# Redesigning a minibinder for an iron-sulfur cluster assembly protein

The target is an iron-sulfur cluster assembly accessory protein from Nitrospirota.

Target sequence: MDATTTYPVVLTGNAIKEVKRIMSDNKIAGGGLRIGVTGGGCAGFTYTLNFDNEVRSDDQTYEVEGIKVIIDMKSALYLHGTTVDYTSGLTGGGFRFINPQAKGSCGCGSSFTA

Starting binder: DDYEEMRKYLSEEQLREFRRMMEEFKEELGGRIERFERFFLDAAEARRNGVSARKAFIVLRNILARVDISEEVRRAFLEKAREFIERL

Predicted complex (target, then binder):
């Protein structure tokens, strides 16, 4: 029996820093980071990141270094085991989703095939 | 009714098993029962899209961890649900 709850999505330190920067720059207080999956996109499924104040009773929520993460029940089925990273550099920056179960992703890392 | 949509994914025998499982835990889950019925429909679809039974079960376990029920009921429900999800 597993006595611990496993976080469905892991944020890297770089992702956490960037989320906090965005929240600070846009004066987002008291809200959370909603991570989701929707159909459509170049690989069939699209990852989404939104800031959201609403939490439904069937959402999974947890806190990572002061960030409230919100994942709806359906999205959690697809997102479990996914790592969210952020990279920056001379060629640009962005959030990248690393999902070991996905068979393909677009170059930006925002879409995947399950 | 989510049961009608479940026919896309389940045999009649599996549907009977699902109904029996949800009825067995109806009182303990209370008003949350429809949410779990929706979860299993979403899980059946996800299994068709390549999501493993193990991942689907872990997601259910995480959701159920936030529900105010006894650990005995939680364990019993998860045991039945694991068997059901593995057959999806």
């Amino acid at each position: 029996m597993d006595a611990t709850t496993t976080y469905p999505v892991v944020l890297t330190g770089n992702a956490i820093k960037e989320v906090k920067r965005i929240m600070s720059d846009n004066k987002i207080a008291g809200g959370g980071l909603r991570i989701g999956v929707t159909g459509g996109g170049c690989a069939g499924f699209t990852y989404t990141l939104n800031f959201d104040n609403e939490v439904r009773s069937d959402d999974q929520t947890y806190e990572v270094e002061g960030i409230k993460v919100i994942i709806d029940m359906k999205s959690a089925l697809y997102l479990h085991g996914t790592t969210v990273d952020y990279t920056s550099g001379l060629t640009g920056g962005g959030f990248r989703f690393i999902n070991p179960q996905a068979k393909g992703s677009c170059g930006c890392g925002s879409s995947f095939t399950a | 009714d989510d049961y009608e949509e479940m026919r896309k994914y389940l045999s009649e025998e599996q549907l009977r098993e699902f109904r029996r499982m949800m009825e067995e835990f109806k009182e303990e889950l209370g008003g949350r029962i429809e949410r779990f019925e929706r979860f299993f429909l979403d899980a059946a679809e996800a299994r068709r899209n390549g999501v493993s039974a193990r991942k689907a079960f872990i997601v259910l376990r995480n959701i159920l961890a936030r529900v105010d029920i006894s650990e005995e009921v939680r364990r019993a429900f998860l045991e039945k649900a694991r068997e059901f999800i593995e057959r999806l």

All structures and effects here come from computation, not experiment.

## A43L+N62Y

The binder's A43 grazes target L77, while N62 touches T5 and hydrogen-bonds to the T6 backbone. What do larger side chains do here?

They are predicted to improve binding, and this design becomes the incumbent. L43 rests against target L77 and Y62 against P8. Added nonpolar contact probably outweighs the lost hydrogen bond, though either substitution could be responsible.

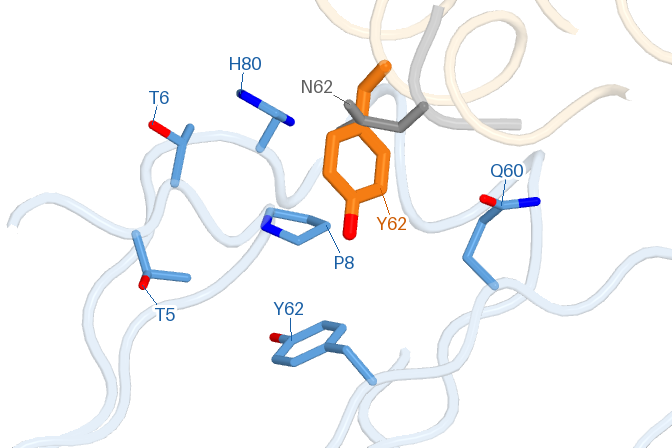
N62Y near target T5, T6 and P8, with the old side chain gray, the new one orange and target residues blue. In every panel, a dashed line is a polar contact in that particular model; the text goes by what most predictions agree on, which may be fewer bonds.

## F39N+D42S+V51I

On the binder's third helix, F39 covers target M73 and L77, and D42 meets K74; V51, in the following loop, touches Y78. How does changing all three play out?

The modelled interaction gets much weaker. I51 reaches target L77 as well as Y78, but N39 and S42 touch only M73. Losing an aromatic ring over a hydrophobic patch is a plausible cause.

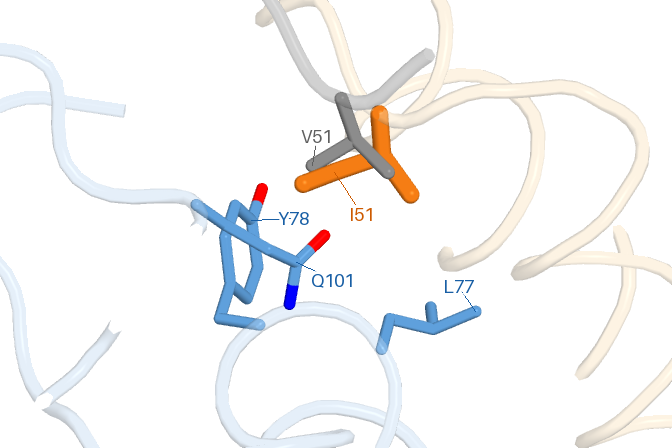
V51I beside target L77 and Y78.

## F39W+V51L+Y62V

Can the binder trade three side chains that lie against target M73 and L77 (F39), Y78 (V51) and P8 (Y62) for other nonpolar ones?

The trade is predicted to impair binding severely. No reliable bound structure emerges, so contacts cannot explain why. Hydrophobic character alone seems insufficient.

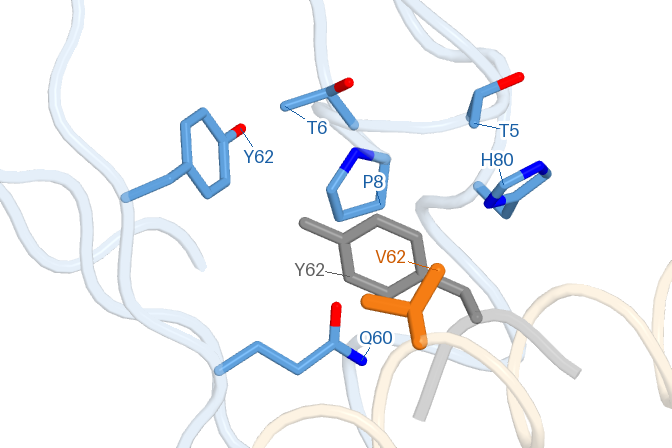
The binder's Y62V near target T6, P8 and Q60.

## R35K+V51A

The binder's R35 hydrogen-bonds to the target's S57 backbone and touches D58 and M73, while V51 meets Y78. Are lysine and alanine adequate stand-ins?

They are predicted to destabilize the complex greatly, leaving its arrangement uncertain. Lysine preserves the charge, but alanine may be too short to reach target Y78.

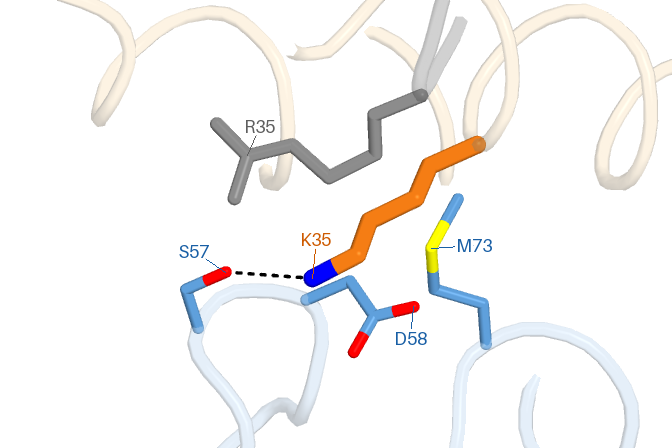
R35K near target S57, D58 and M73.

## A46V+I63V

The binder's A46 sits against target L77 and Y78, and I63, on the fourth helix, against Q60 and M73. What if both become valine?

Predicted binding falls sharply. Both valines keep those partners, yet the binder's L43 loses target L77. A branched residue at 46 might wedge the helix away, although the contacts do not establish this.

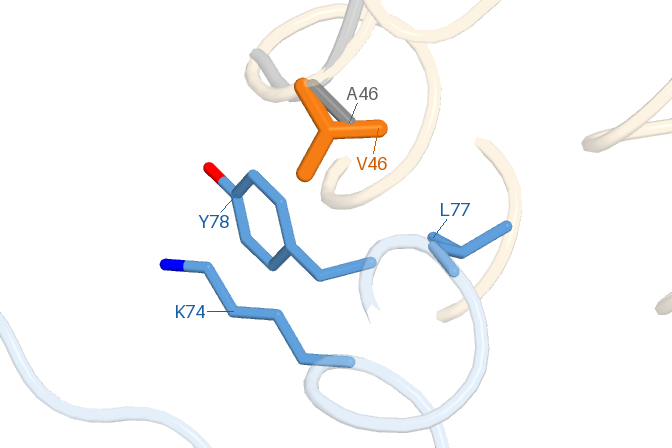
A46V beside target K74, L77 and Y78.

## E45N+A56N

The binder's E45 forms a salt bridge with target K74, and A56 brushes L77. How does asparagine fare at both sites?

The modelled interaction gets far weaker, with no dependable docking. A neutral amide cannot form the salt bridge, and placing another near a leucine may add to the cost.

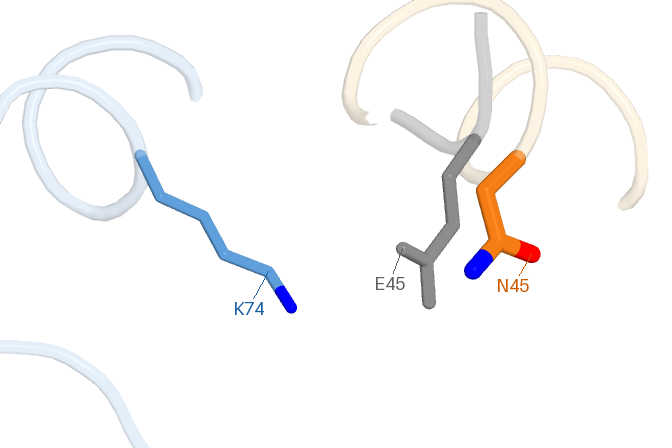
E45N near target K74, with the variant laid over the earlier design's pose.

## F39I+A46T+V51T

The binder's F39, A46 and V51 together cover target M73, L77 and Y78. Does this patch accept isoleucine and two threonines?

A large loss of binding is predicted, and the binder's placement is unresolved. The missing ring, extra bulk at 46 or hydroxyls facing a hydrophobic surface could each contribute.

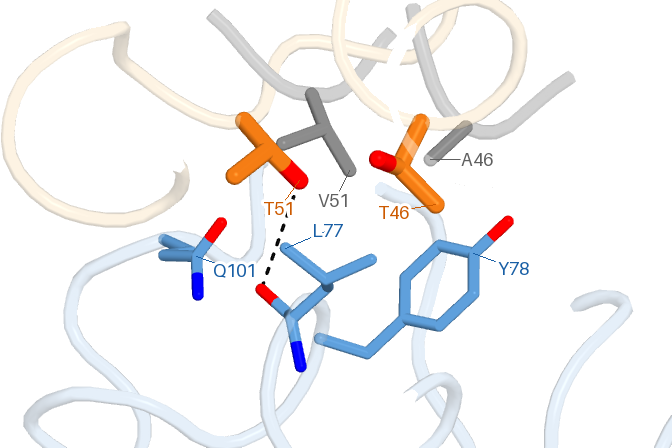
A46T and V51T near target L77 and Y78.

## R35N+V51I

The binder's R35 contacts target S57, D58 and M73, and V51 touches Y78. What happens when the first shrinks and the second grows?

The pair is predicted to stabilize the complex, making this design the incumbent. N35 retains only the hydrogen bond to the target's S57 backbone, and I51 stays on Y78. Isoleucine may fit more snugly, but the contacts show no clear reason for the gain.

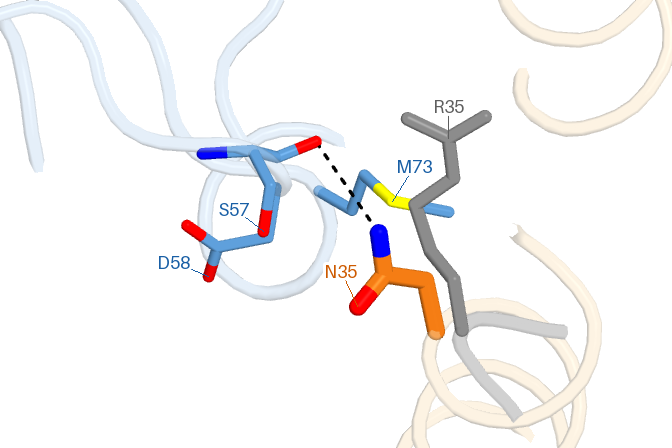
R35N near target S57, D58 and M73.

## I51T+I58V+V59L

The binder's I51 touches target Y78, I58 touches H80, and V59 nestles against A76, L77 and H80. Is there room for modest reshaping?

These substitutions are predicted to impair binding heavily, and no trustworthy complex results. Threonine adds polarity, valine shortens the reach and leucine could crowd its neighbours; their effects cannot be separated.

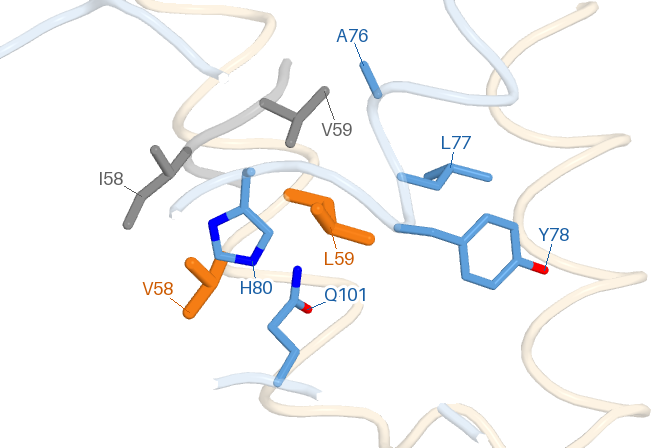
V59L and I58V near target A76, L77 and H80.

## K55R+R61Q+R66Q

The binder's K55 hydrogen-bonds to the target backbone at Y78 and H80 and touches Q101. R61 has no lasting contact, and R66 skims Q60. How much do these basic residues matter?

Predicted binding is essentially unchanged, so the incumbent stays. R55 hydrogen-bonds to target Q101 instead, perhaps compensating, while neither new glutamine engages the target steadily.

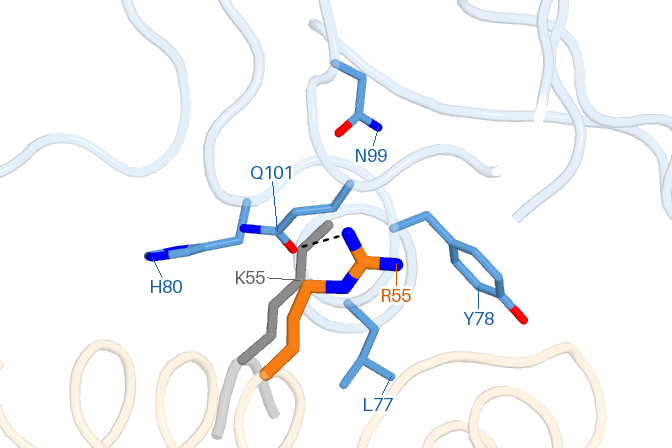
K55R near target Y78, H80 and Q101.

## F39L+R61Q+R66M

The binder's F39 lies on target M73 and L77, while R61 and R66 make little or no contact. Can leucine, glutamine and methionine take over?

The modelled interaction weakens drastically, with no convincing bound arrangement. Because R61Q was tolerated in the previous design and position 66 is peripheral, F39L is the likeliest cause, though it is not tested alone.

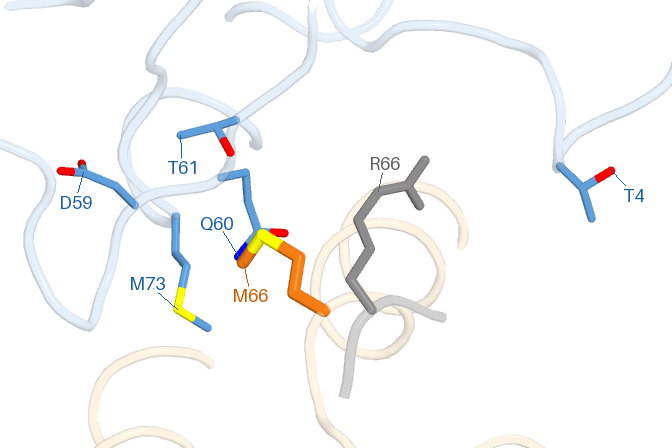
R66M near target Q60 and T61, with the variant laid over the earlier design's pose.

## D1S+D42H+I63R

The binder's D1 has no steady target contact, D42 touches target K74, and I63 touches Q60 and M73. What comes of removing two negative charges and adding a positive one?

Binding is predicted to improve, and this design is the new incumbent. H42 spans target M73 and K74. R63 keeps isoleucine's partners and adds a hydrogen bond to the D58 backbone, while S1 remains uninvolved. Arginine's long stem and polar tip appear to suit this mixed surface, though histidine may share the credit.

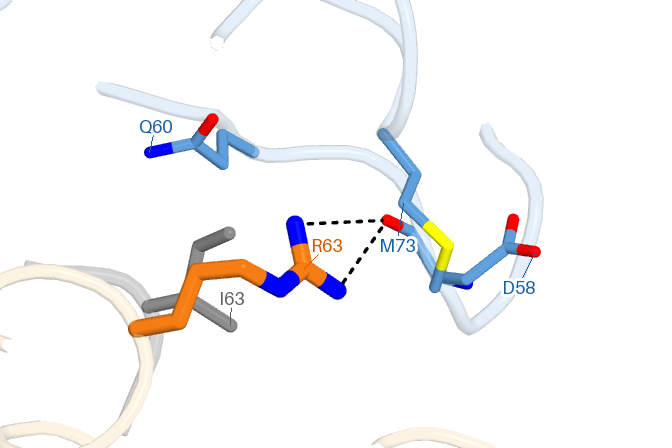
I63R beside target D58, Q60 and M73.

## I51V+R63Q

The binder's I51 leans on target Y78, and R63 reaches D58, Q60 and M73. Will shorter side chains serve?

The modelled interaction gets weaker. V51 still meets target Y78, but Q63 loses the hydrogen bond and only grazes its neighbours, suggesting that reach matters.

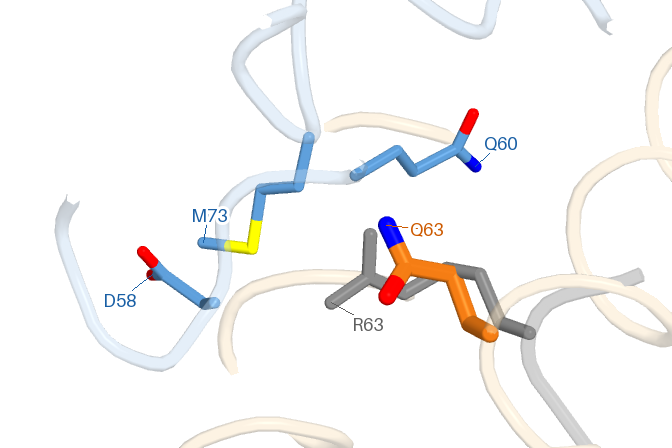
R63Q beside target D58, Q60 and M73.

## K55S+A56L

The binder's K55 hydrogen-bonds to target Y78, H80 and Q101, while A56 hardly reaches L77. What if the bulk moves one position along?

Predicted stability stays about level, and the incumbent remains. S55 gives up those bonds, but L56 settles against target L77 and the binder's S52 backbone bonds to Q101, possibly offsetting the loss.

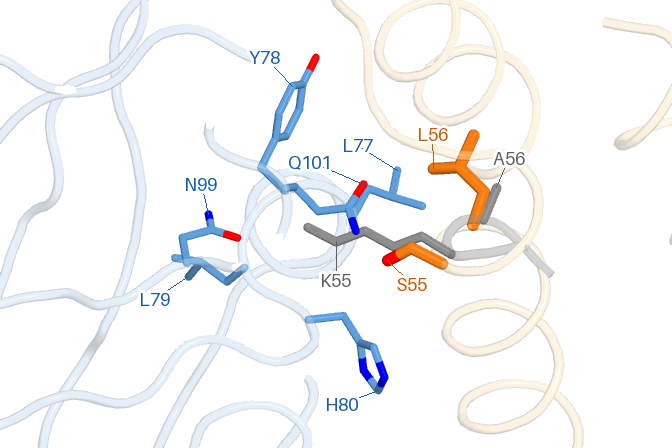
K55S and A56L near target L77, Y78, H80 and Q101.

## F39A+I51N+I58T

The binder's F39 covers target M73 and L77, I51 meets Y78, and I58 meets H80. Do small or polar replacements suffice?

They are predicted to destabilize the complex severely, and no binding mode is well defined. Stripping nonpolar surface from three sites at once is the probable reason.

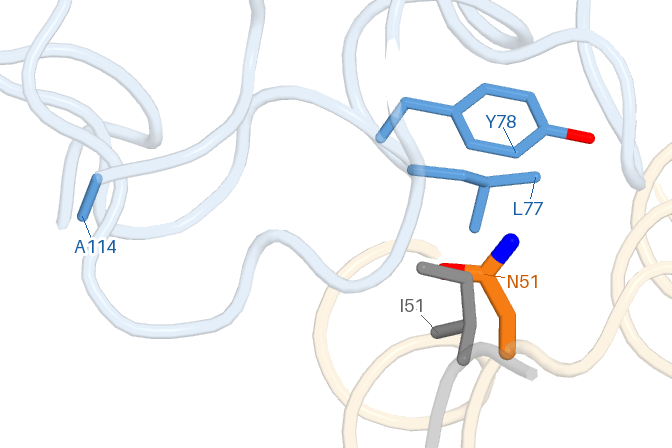
I51N near target L77, Y78 and A114.

## K55Y+R63L

The binder's K55 hydrogen-bonds to target Y78, H80 and Q101, and R63 to the D58 backbone. Can tyrosine and leucine fill these roles?

The swap is predicted to impair binding. Y55 lies against target H80, P100 and Q101, while L63 touches only Q60. Neither retains a hydrogen bond, and the new packing apparently falls short.

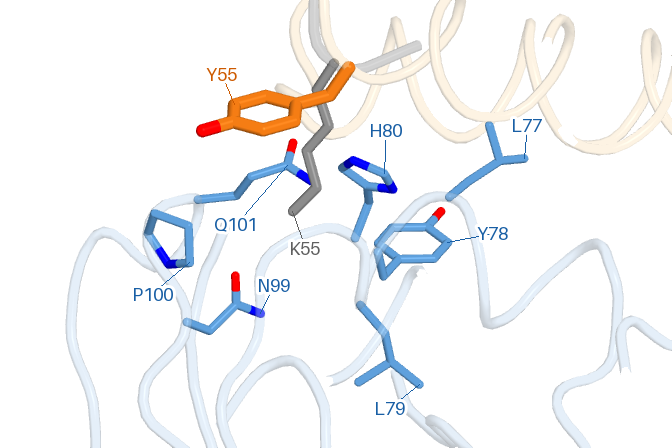
K55Y near target H80, P100 and Q101.

## L43R+G50S+R63M

The binder's L43 rests on target L77, G50 brushes K103, and R63 engages D58, Q60 and M73. What does rearranging polarity across these sites do?

The modelled interaction becomes much weaker. S50 gains a hydrogen bond to target K103, but M63 keeps only M73, and both R43 and the binder's A46 pull away from L77. Uncovering that leucine and losing the D58 bond probably both hurt.

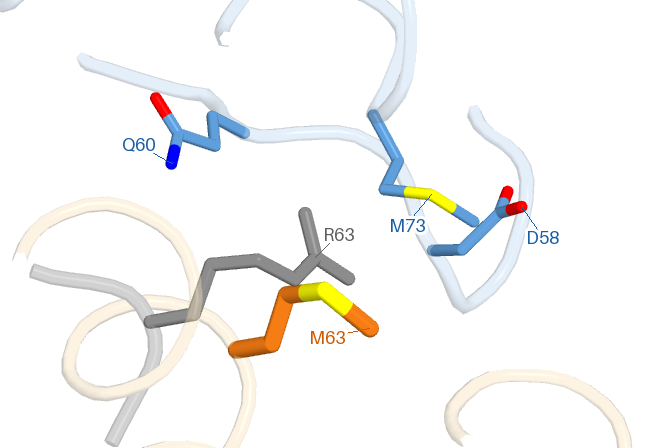
R63M beside target D58, Q60 and M73.

## What this target wants

The best design carries D1S+R35N+D42H+A43L+V51I+N62Y+I63R. It has a confidently modelled interface and is predicted to bind far better than the starting binder.

Final binder: SDYEEMRKYLSEEQLREFRRMMEEFKEELGGRIENFERFFLHLAEARRNGISARKAFIVLRYRLARVDISEEVRRAFLEKAREFIERL

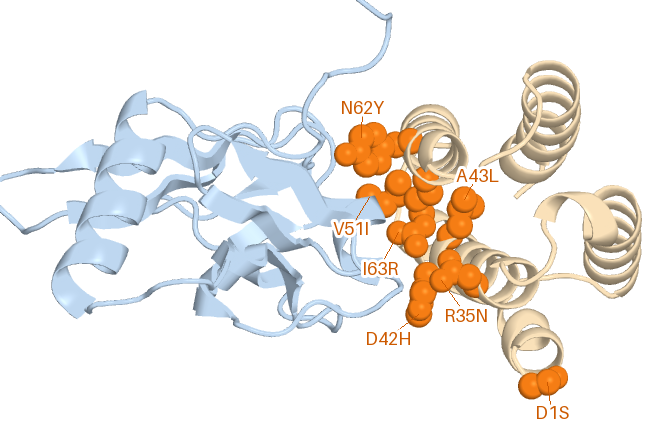
The final complex, with the target pale blue, the binder pale orange and side chains that differ from the start as orange spheres.

The predictions favor closely fitted nonpolar cover for target M73, L77 and Y78, supplied by the binder's F39, L43, A46, I51 and V59. Beside this core, the binder's I58 meets target H80, and its Y62 meets P8 and Q60.

At the rim, they favor binder E45 paired with target K74, H42 across M73 and K74, and a long R63 reaching the D58 backbone. Binder position 55 is more forgiving, accepting arginine or, alongside L56, serine. Positions 61 and 66 tolerate glutamine.

The computed results argue against replacing F39, enlarging A46, putting polar residues at 43 or 51, and shortening R63. Every design that did so fared worse, but each carried other substitutions too, so these remain inferences from combinations.